The target was a DUF2442 domain-containing protein from Flavobacterium.

Target sequence: MNTLDKKYDPIQEFIAAKQLKITAVAFENDLINITLNTNQLLIDSLLKYPRLSTAKSVDRDNFLLIAQGTGIHWPTLDEDLSLYGFMKDYLHTSFANNTTIKIL

Starting minibinder: SRLRPVKLSDEEVDEFIRILFSEVAKLVKEYKREHGGASPDDEAVREIVREAGRRLAREALRRGVVLSSAVLSELIRNAIPILKILV

Structure prediction before any mutation:
Amino acid sequence: MNTLDKKYDPIQEFIAAKQLKITAVAFENDLINITLNTNQLLIDSLLKYPRLSTAKSVDRDNFLLIAQGTGIHWPTLDEDLSLYGFMKDYLHTSFANNTTIKIL
Amino acid sequence: SRLRPVKLSDEEVDEFIRILFSEVAKLVKEYKREHGGASPDDEAVREIVREAGRRLAREALRRGVVLSSAVLSELIRNAIPILKILV
Repeated sequence: MNTLDKKYDPIQEFIAAKQLKITAVAFENDLINITLNTNQLLIDSLLKYPRLSTAKSVDRDNFLLIAQGTGIHWPTLDEDLSLYGFMKDYLHTSFANNTTIKIL
Repeated sequence: SRLRPVKLSDEEVDEFIRILFSEVAKLVKEYKREHGGASPDDEAVREIVREAGRRLAREALRRGVVLSSAVLSELIRNAIPILKILV
């Protein structure tokens, strides 16, 4: 089998293997809450998404689940967020916020 | 040898995430084998993820990378809801 993407992206592979889908999206203060079809709840900073964090609540609450639950679309903001993009941001946070030591 | 503080590339971070997920999957499989196929409860999941984190830290060190306790603790805390999917 010829595959075009052999980057070994564990997040994309995990989403596909577990058939993860978004089932609910909610906003509270500066937080975005994403519920998955597994009933797991992922909570992250809304500030990572400036168009959402600066939007009026009526526009931010006006969203559609797309791509069979793997994406979110906001028609009045013309904004999209993929489950992959959200999970990547979510899992990368500790590394993005900190330096690491390499031994040379 | 010299110690150099760095920011890891996305590819390096993804590799460590892959290792963490792989070690959790192995430990869940071992747990089920030892418990008649039963899934670990929440306490057992915390123990599994903590052990997987130690294995990740040792593997990173073998590759010349020291993951701080702060990085590991935050990663583990954030990843537990996702890692429960492996149970």

Nothing here was measured: all structures and binding effects are computational predictions.

The first mutant combined K7N, D14T and A79E in the binder. Lys7 had hydrogen-bonded to the backbone of the target's Ala96 and Asp14 to its His92, while Ala79 only grazed its Leu91. This variant was predicted to bind far less strongly than the starting design. Glu79 reached the target's Ser94, but both earlier hydrogen bonds disappeared, perhaps costing more than was gained.

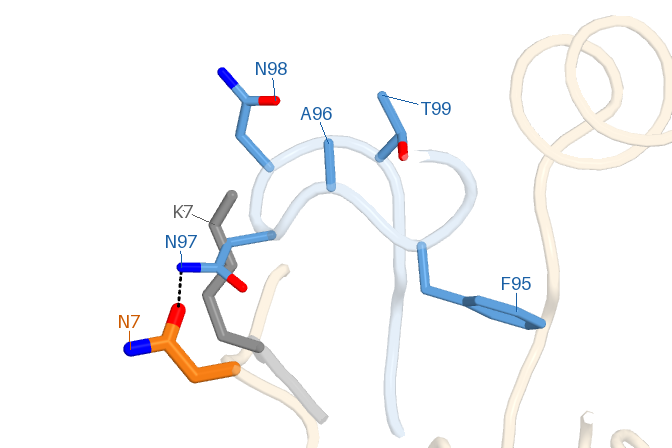
K7N near the target's Ala96 to Thr99, with the old side chain gray, the new one orange and target residues blue. Here and below, any dashes link polar atoms that lie close in one sampled model; the discussion ignores those that don't recur across predictions.

Next came D10R, E12R and V71A. Asp10 and Glu12 had formed salt bridges with the target's Lys88 and Lys102, and Val71 had rested against its Phe95 and Asn98. For predicted binding, the set was strongly detrimental. Arg10 paired with the target's Asp89 but sat near the positive Lys88, and Arg12 found no stable partner. Reversing charges that faced lysines was a likely cause.

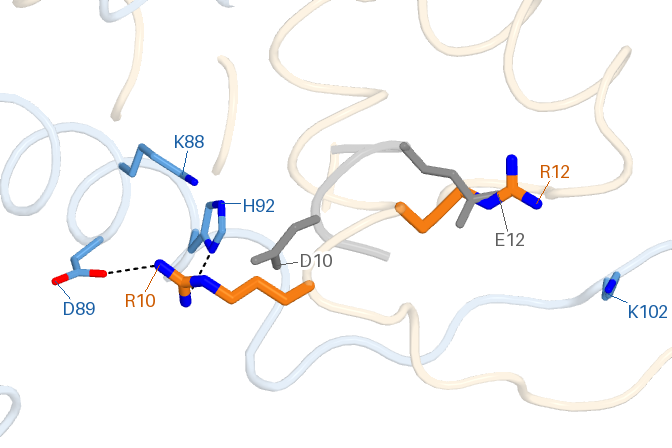
D10R and E12R with the target's Lys88, Asp89, His92 and Lys102.

R2K, E12F and R18I changed the binder residues that met the target's Leu104, Lys102, and Tyr8 and Pro10, respectively. What they did, basically, was cut predicted binding sharply. Lys2 kept its backbone hydrogen bond, but Phe12 could not replace the salt bridge and Ile18 lost hold of Tyr8. Either loss may have mattered.

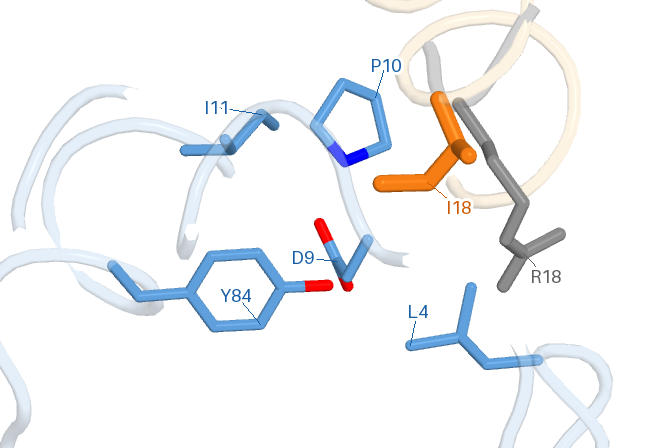
R18I near the target's Asp9, Pro10 and Ile11, with the old binder laid onto the new pose.

Another mutant carried F21L, L61F and N78L. Phe21 had leaned on the target's Phe14, Leu61 had brushed its Ile103, and Asn78 had lain against its Tyr90. The model indicated much weaker binding. All three replacements packed against the target, so their contacts did not explain the drop.

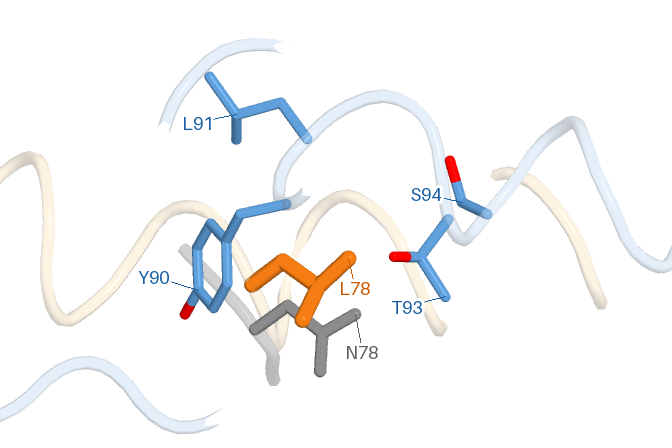
N78L beside the target's Tyr90, Thr93 and Ser94.

L8H, F21W and V71A altered the binder's contacts with the target's Phe95 and Thr100, Phe14, and Phe95 and Asn98, respectively. The combination was roughly neutral for computed binding and was not kept. His8 hydrogen-bonded to Thr100, and Trp21 spread onto the target's Pro10, Ile11 and Leu91, possibly offsetting Ala71's loss of Phe95.

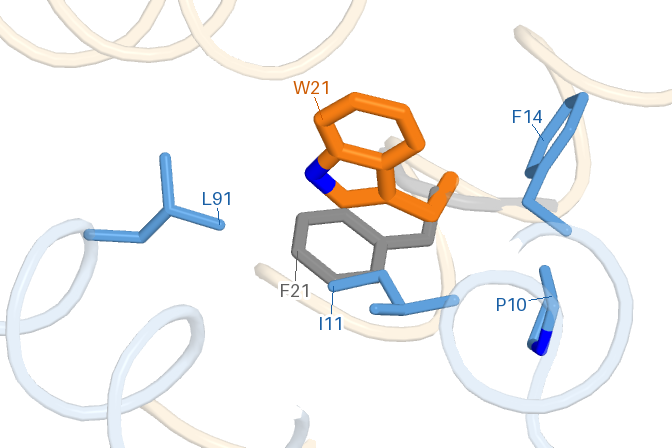
F21W with the target's Pro10, Ile11, Phe14 and Leu91, the old binder overlaid on the new pose.

Then came R4H, L67Q and I82L. Arg4 had paired backbones with the target's Lys102, Leu67 had skimmed its Phe95 and Thr100, and Ile82 had nestled among its Phe14, Leu42, Met87, Tyr90 and Leu91. The effect was a large fall in predicted binding. Leu82 retained only Met87 and Leu91, His4 paired with Ile101 instead, and the binder's Arg2 let go of Leu104. A shifted strand and looser hydrophobic packing could both have contributed.

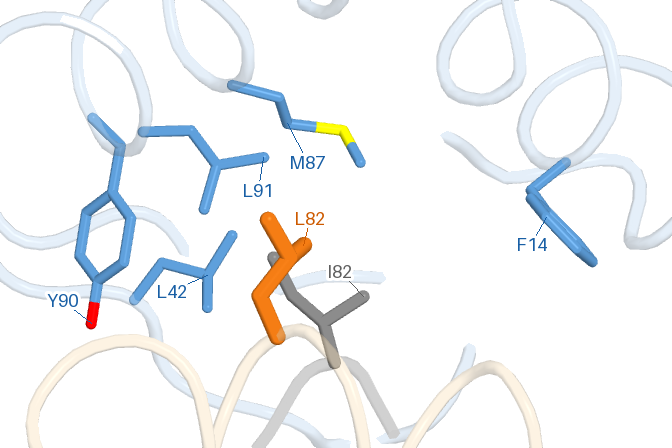
I82L among the target's Phe14, Leu42, Met87, Tyr90 and Leu91.

P5V, V66I and E74D followed. Pro5 had touched the target's Ile101, Val66 its Ile101 and Ile103, and Glu74 its Ser94. This variant was expected to bind less strongly. Val5 moved to the target's Thr99, while Ile66 and Asp74 kept their partners, leaving no obvious culprit.

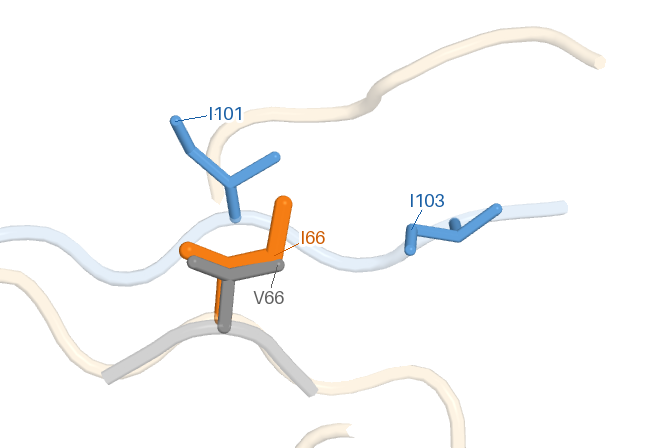
V66I against the target's Ile101 and Ile103.

The next mutant joined R2D, E74D and N78G, at binder positions touching the target's Leu104, Ser94 and Tyr90, respectively. These mutations were highly detrimental to predicted binding. Asp2 and Asp74 held those contacts, but Gly78 kept only a backbone hydrogen bond to Tyr90. Losing the side chain that covered this ring may have hurt, although it was not tested alone.

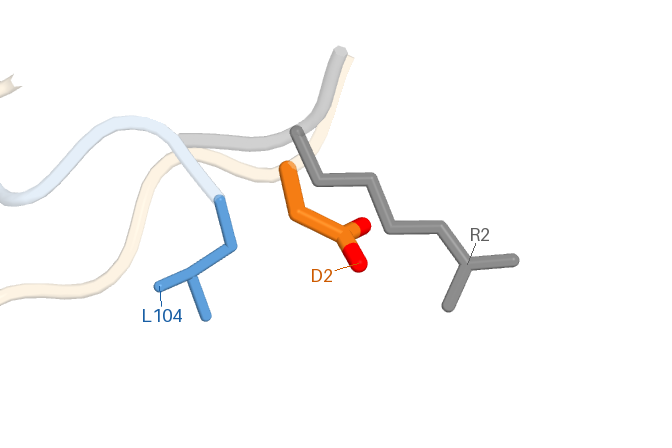
R2D beside the target's Leu104.

N78R, by itself, replaced the asparagine lying on the target's Tyr90. What it did was boost predicted binding, and this mutant took over from the starting design as the current lead. Arg78 stayed on Tyr90, hydrogen-bonded to its backbone, and reached the target's Thr93 and Asp44, forming a salt bridge with the latter. A long side chain with a polar, positive tip apparently suited this spot, despite the target's Lys48 nearby.

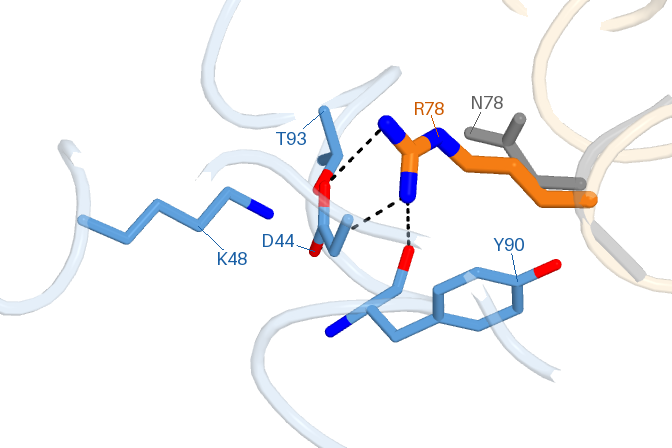
N78R with the target's Asp44, Lys48, Tyr90 and Thr93.

On that background, R4E reversed the charge of a binder residue that paired backbones with the target's Lys102 and lay against its Leu104. The variant probably bound about as strongly as the current lead, by the model's estimate, and was set aside. Glu4 lost the Leu104 contact but kept the pairing, suggesting that the backbone mattered more here than the charge.

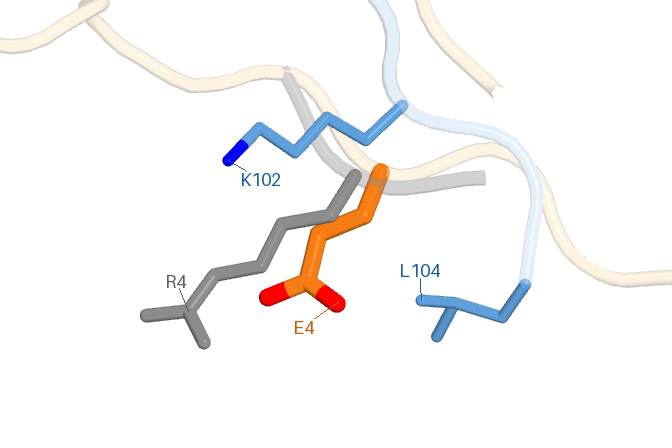
R4E near the target's Lys102 and Leu104.

V66I was then tried alone, enlarging the binder's valine against the target's Ile101 and Ile103. For modelled binding it was essentially neutral, and the current lead stood. Ile66 preserved both contacts and the backbone bond to Ile101, so the extra carbon seemed to fit without adding much.

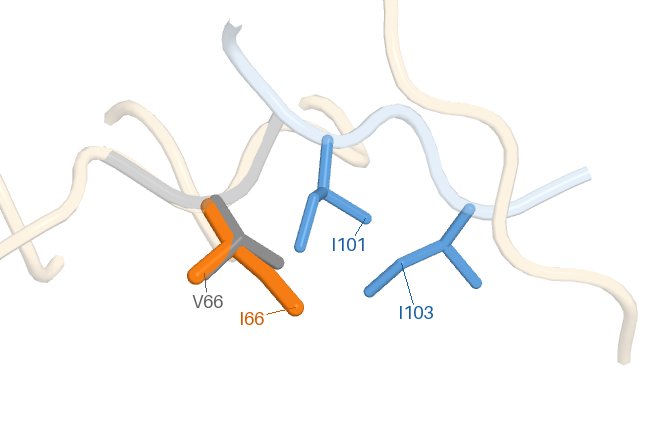
The single mutation V66I with the target's Ile101 and Ile103.

P5V, also alone, removed the binder's proline next to the target's Ile101. It left predicted binding about where it was and was not adopted. Val5 traded Ile101 for Thr99, apparently an even exchange. With P5V and V66I each tolerated, E74D became the suspect in their earlier triple mutant, though the background had since changed.

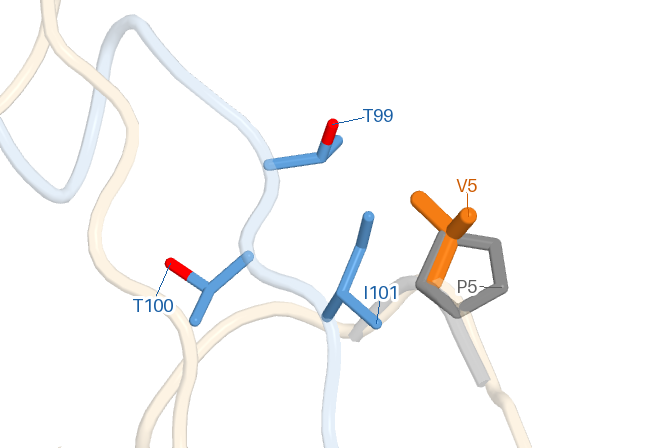
P5V alongside the target's Thr99, Thr100 and Ile101.

V66I next appeared with I82W and K84E. Val66 sat on the target's Ile101 and Ile103, Ile82 occupied the hydrophobic patch around its Met87, and Lys84 hardly reached its Gln40. This variant was predicted to bind less strongly than the current lead. Trp82 gained the target's Leu83 and Phe86 but lost Phe14 and Leu91, and Glu84 made no lasting contact. The bulky ring may have fitted poorly, though K84E could share the blame.

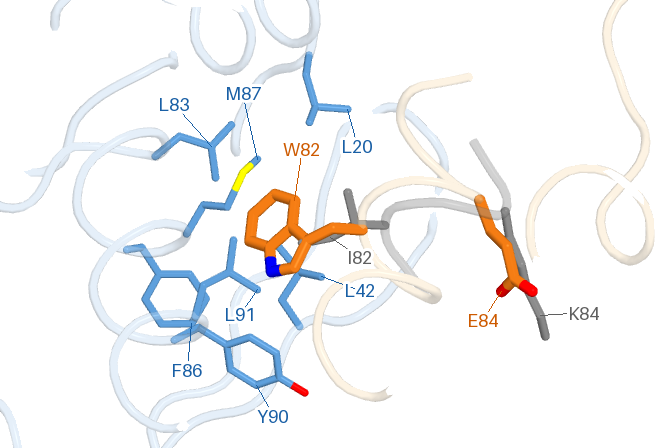
I82W and K84E near the target's Leu42, Leu83, Phe86, Met87, Tyr90 and Leu91.

L86G stripped away a binder side chain that rested on the target's Phe14. The mutation was detrimental to computed binding. Gly86 merely grazed the target's Thr38. The likely cost was lost hydrophobic contact, and glycine may also have loosened the end of the helix.

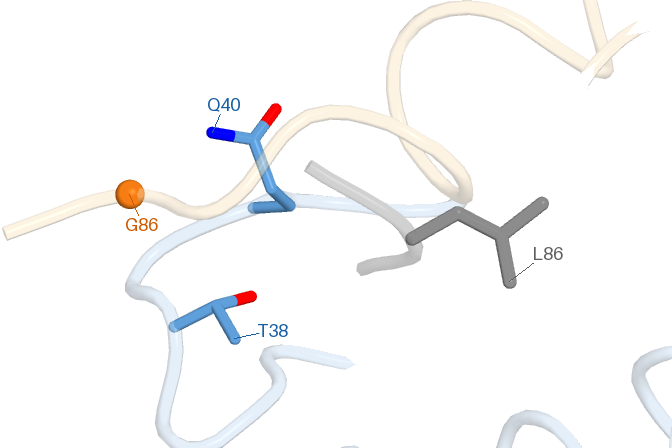
L86G near the target's Thr38 and Gln40, with the old binder superimposed on the new pose.

V65Y put an aromatic ring where the binder's valine had only skirted the target's Thr100, Ile101 and Lys102. Predicted binding stayed much the same, so the current lead remained. Tyr65 settled against Thr100 and Lys102, but the binder's Glu12 lost its salt bridge to that lysine, and the two effects may have cancelled.

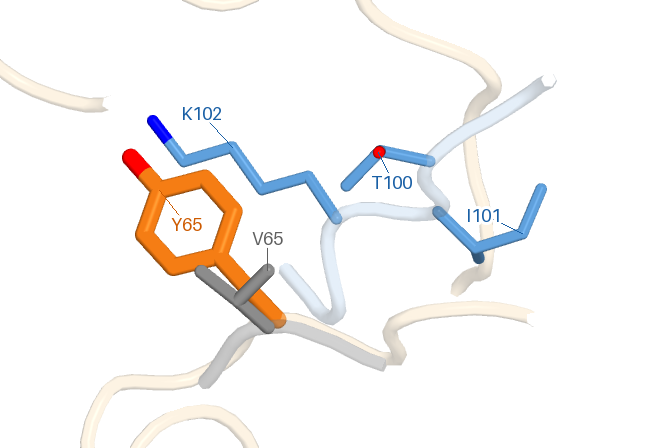
V65Y with the target's Thr100, Ile101 and Lys102.

Another mutant brought together V66I, V71L and P81T. Val66 had contacted the target's Ile101 and Ile103, Val71 its Ser94, Phe95 and Asn98, and Pro81 its Leu42. The model indicated stronger binding, making this the current lead. Ile66 kept its partners, Leu71 stayed on Phe95 and Asn98, and Thr81 moved onto the target's Tyr90. Since V66I alone was neutral, the gain plausibly involved leucine filling more space or threonine suiting the helix better than proline, but no mutant separated the two.

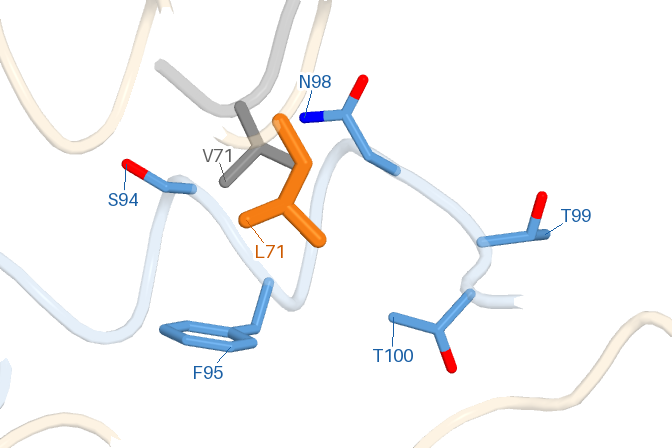
V71L near the target's Ser94, Phe95 and Asn98.

The best design overall thus carried V66I, V71L, N78R and P81T. It was predicted to bind far better than the starting design, with a confidently modelled interface.

Final sequence: SRLRPVKLSDEEVDEFIRILFSEVAKLVKEYKREHGGASPDDEAVREIVREAGRRLAREALRRGVILSSALLSELIRRAITILKILV

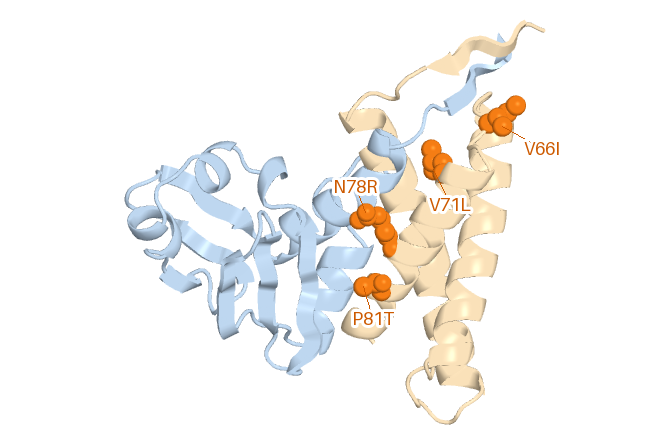
The final complex, with the target pale blue, the binder pale orange and side chains that differ from the start as orange spheres.

For this target, the predictions favored backbone pairing along its strand from Thr100 to Leu104, supplied by binder positions 2, 4, 6, 64 and 66. Side chains there had some freedom: position 4 accepted either charge, and position 66 took valine or isoleucine.

They also favored hydrophobic cover for the target's Phe14, Met87, Tyr90, Leu91 and Phe95. The binder's Leu8, Val13, Phe16, Ile17, Leu71 and Leu75 gathered around Phe95, while Ile82 and Leu86 served the patch around Met87. Arginine at binder position 78 was the only mutation to improve predicted binding on its own. In the final model it still held the target's Tyr90 and Thr93 but no longer bridged to Asp44, so its reach and hydrogen bonding may matter more than that charge pair. Acidic residues at binder positions 12 and 14 complemented the target's Lys102 and Lys88.

The clearest thing to avoid was glycine at binder position 86. On weaker evidence from combined mutations, the predictions also argued against arginines at 10 and 12, leucine or tryptophan at 82, leucine or glycine at 78, and shortening Glu74 to aspartate.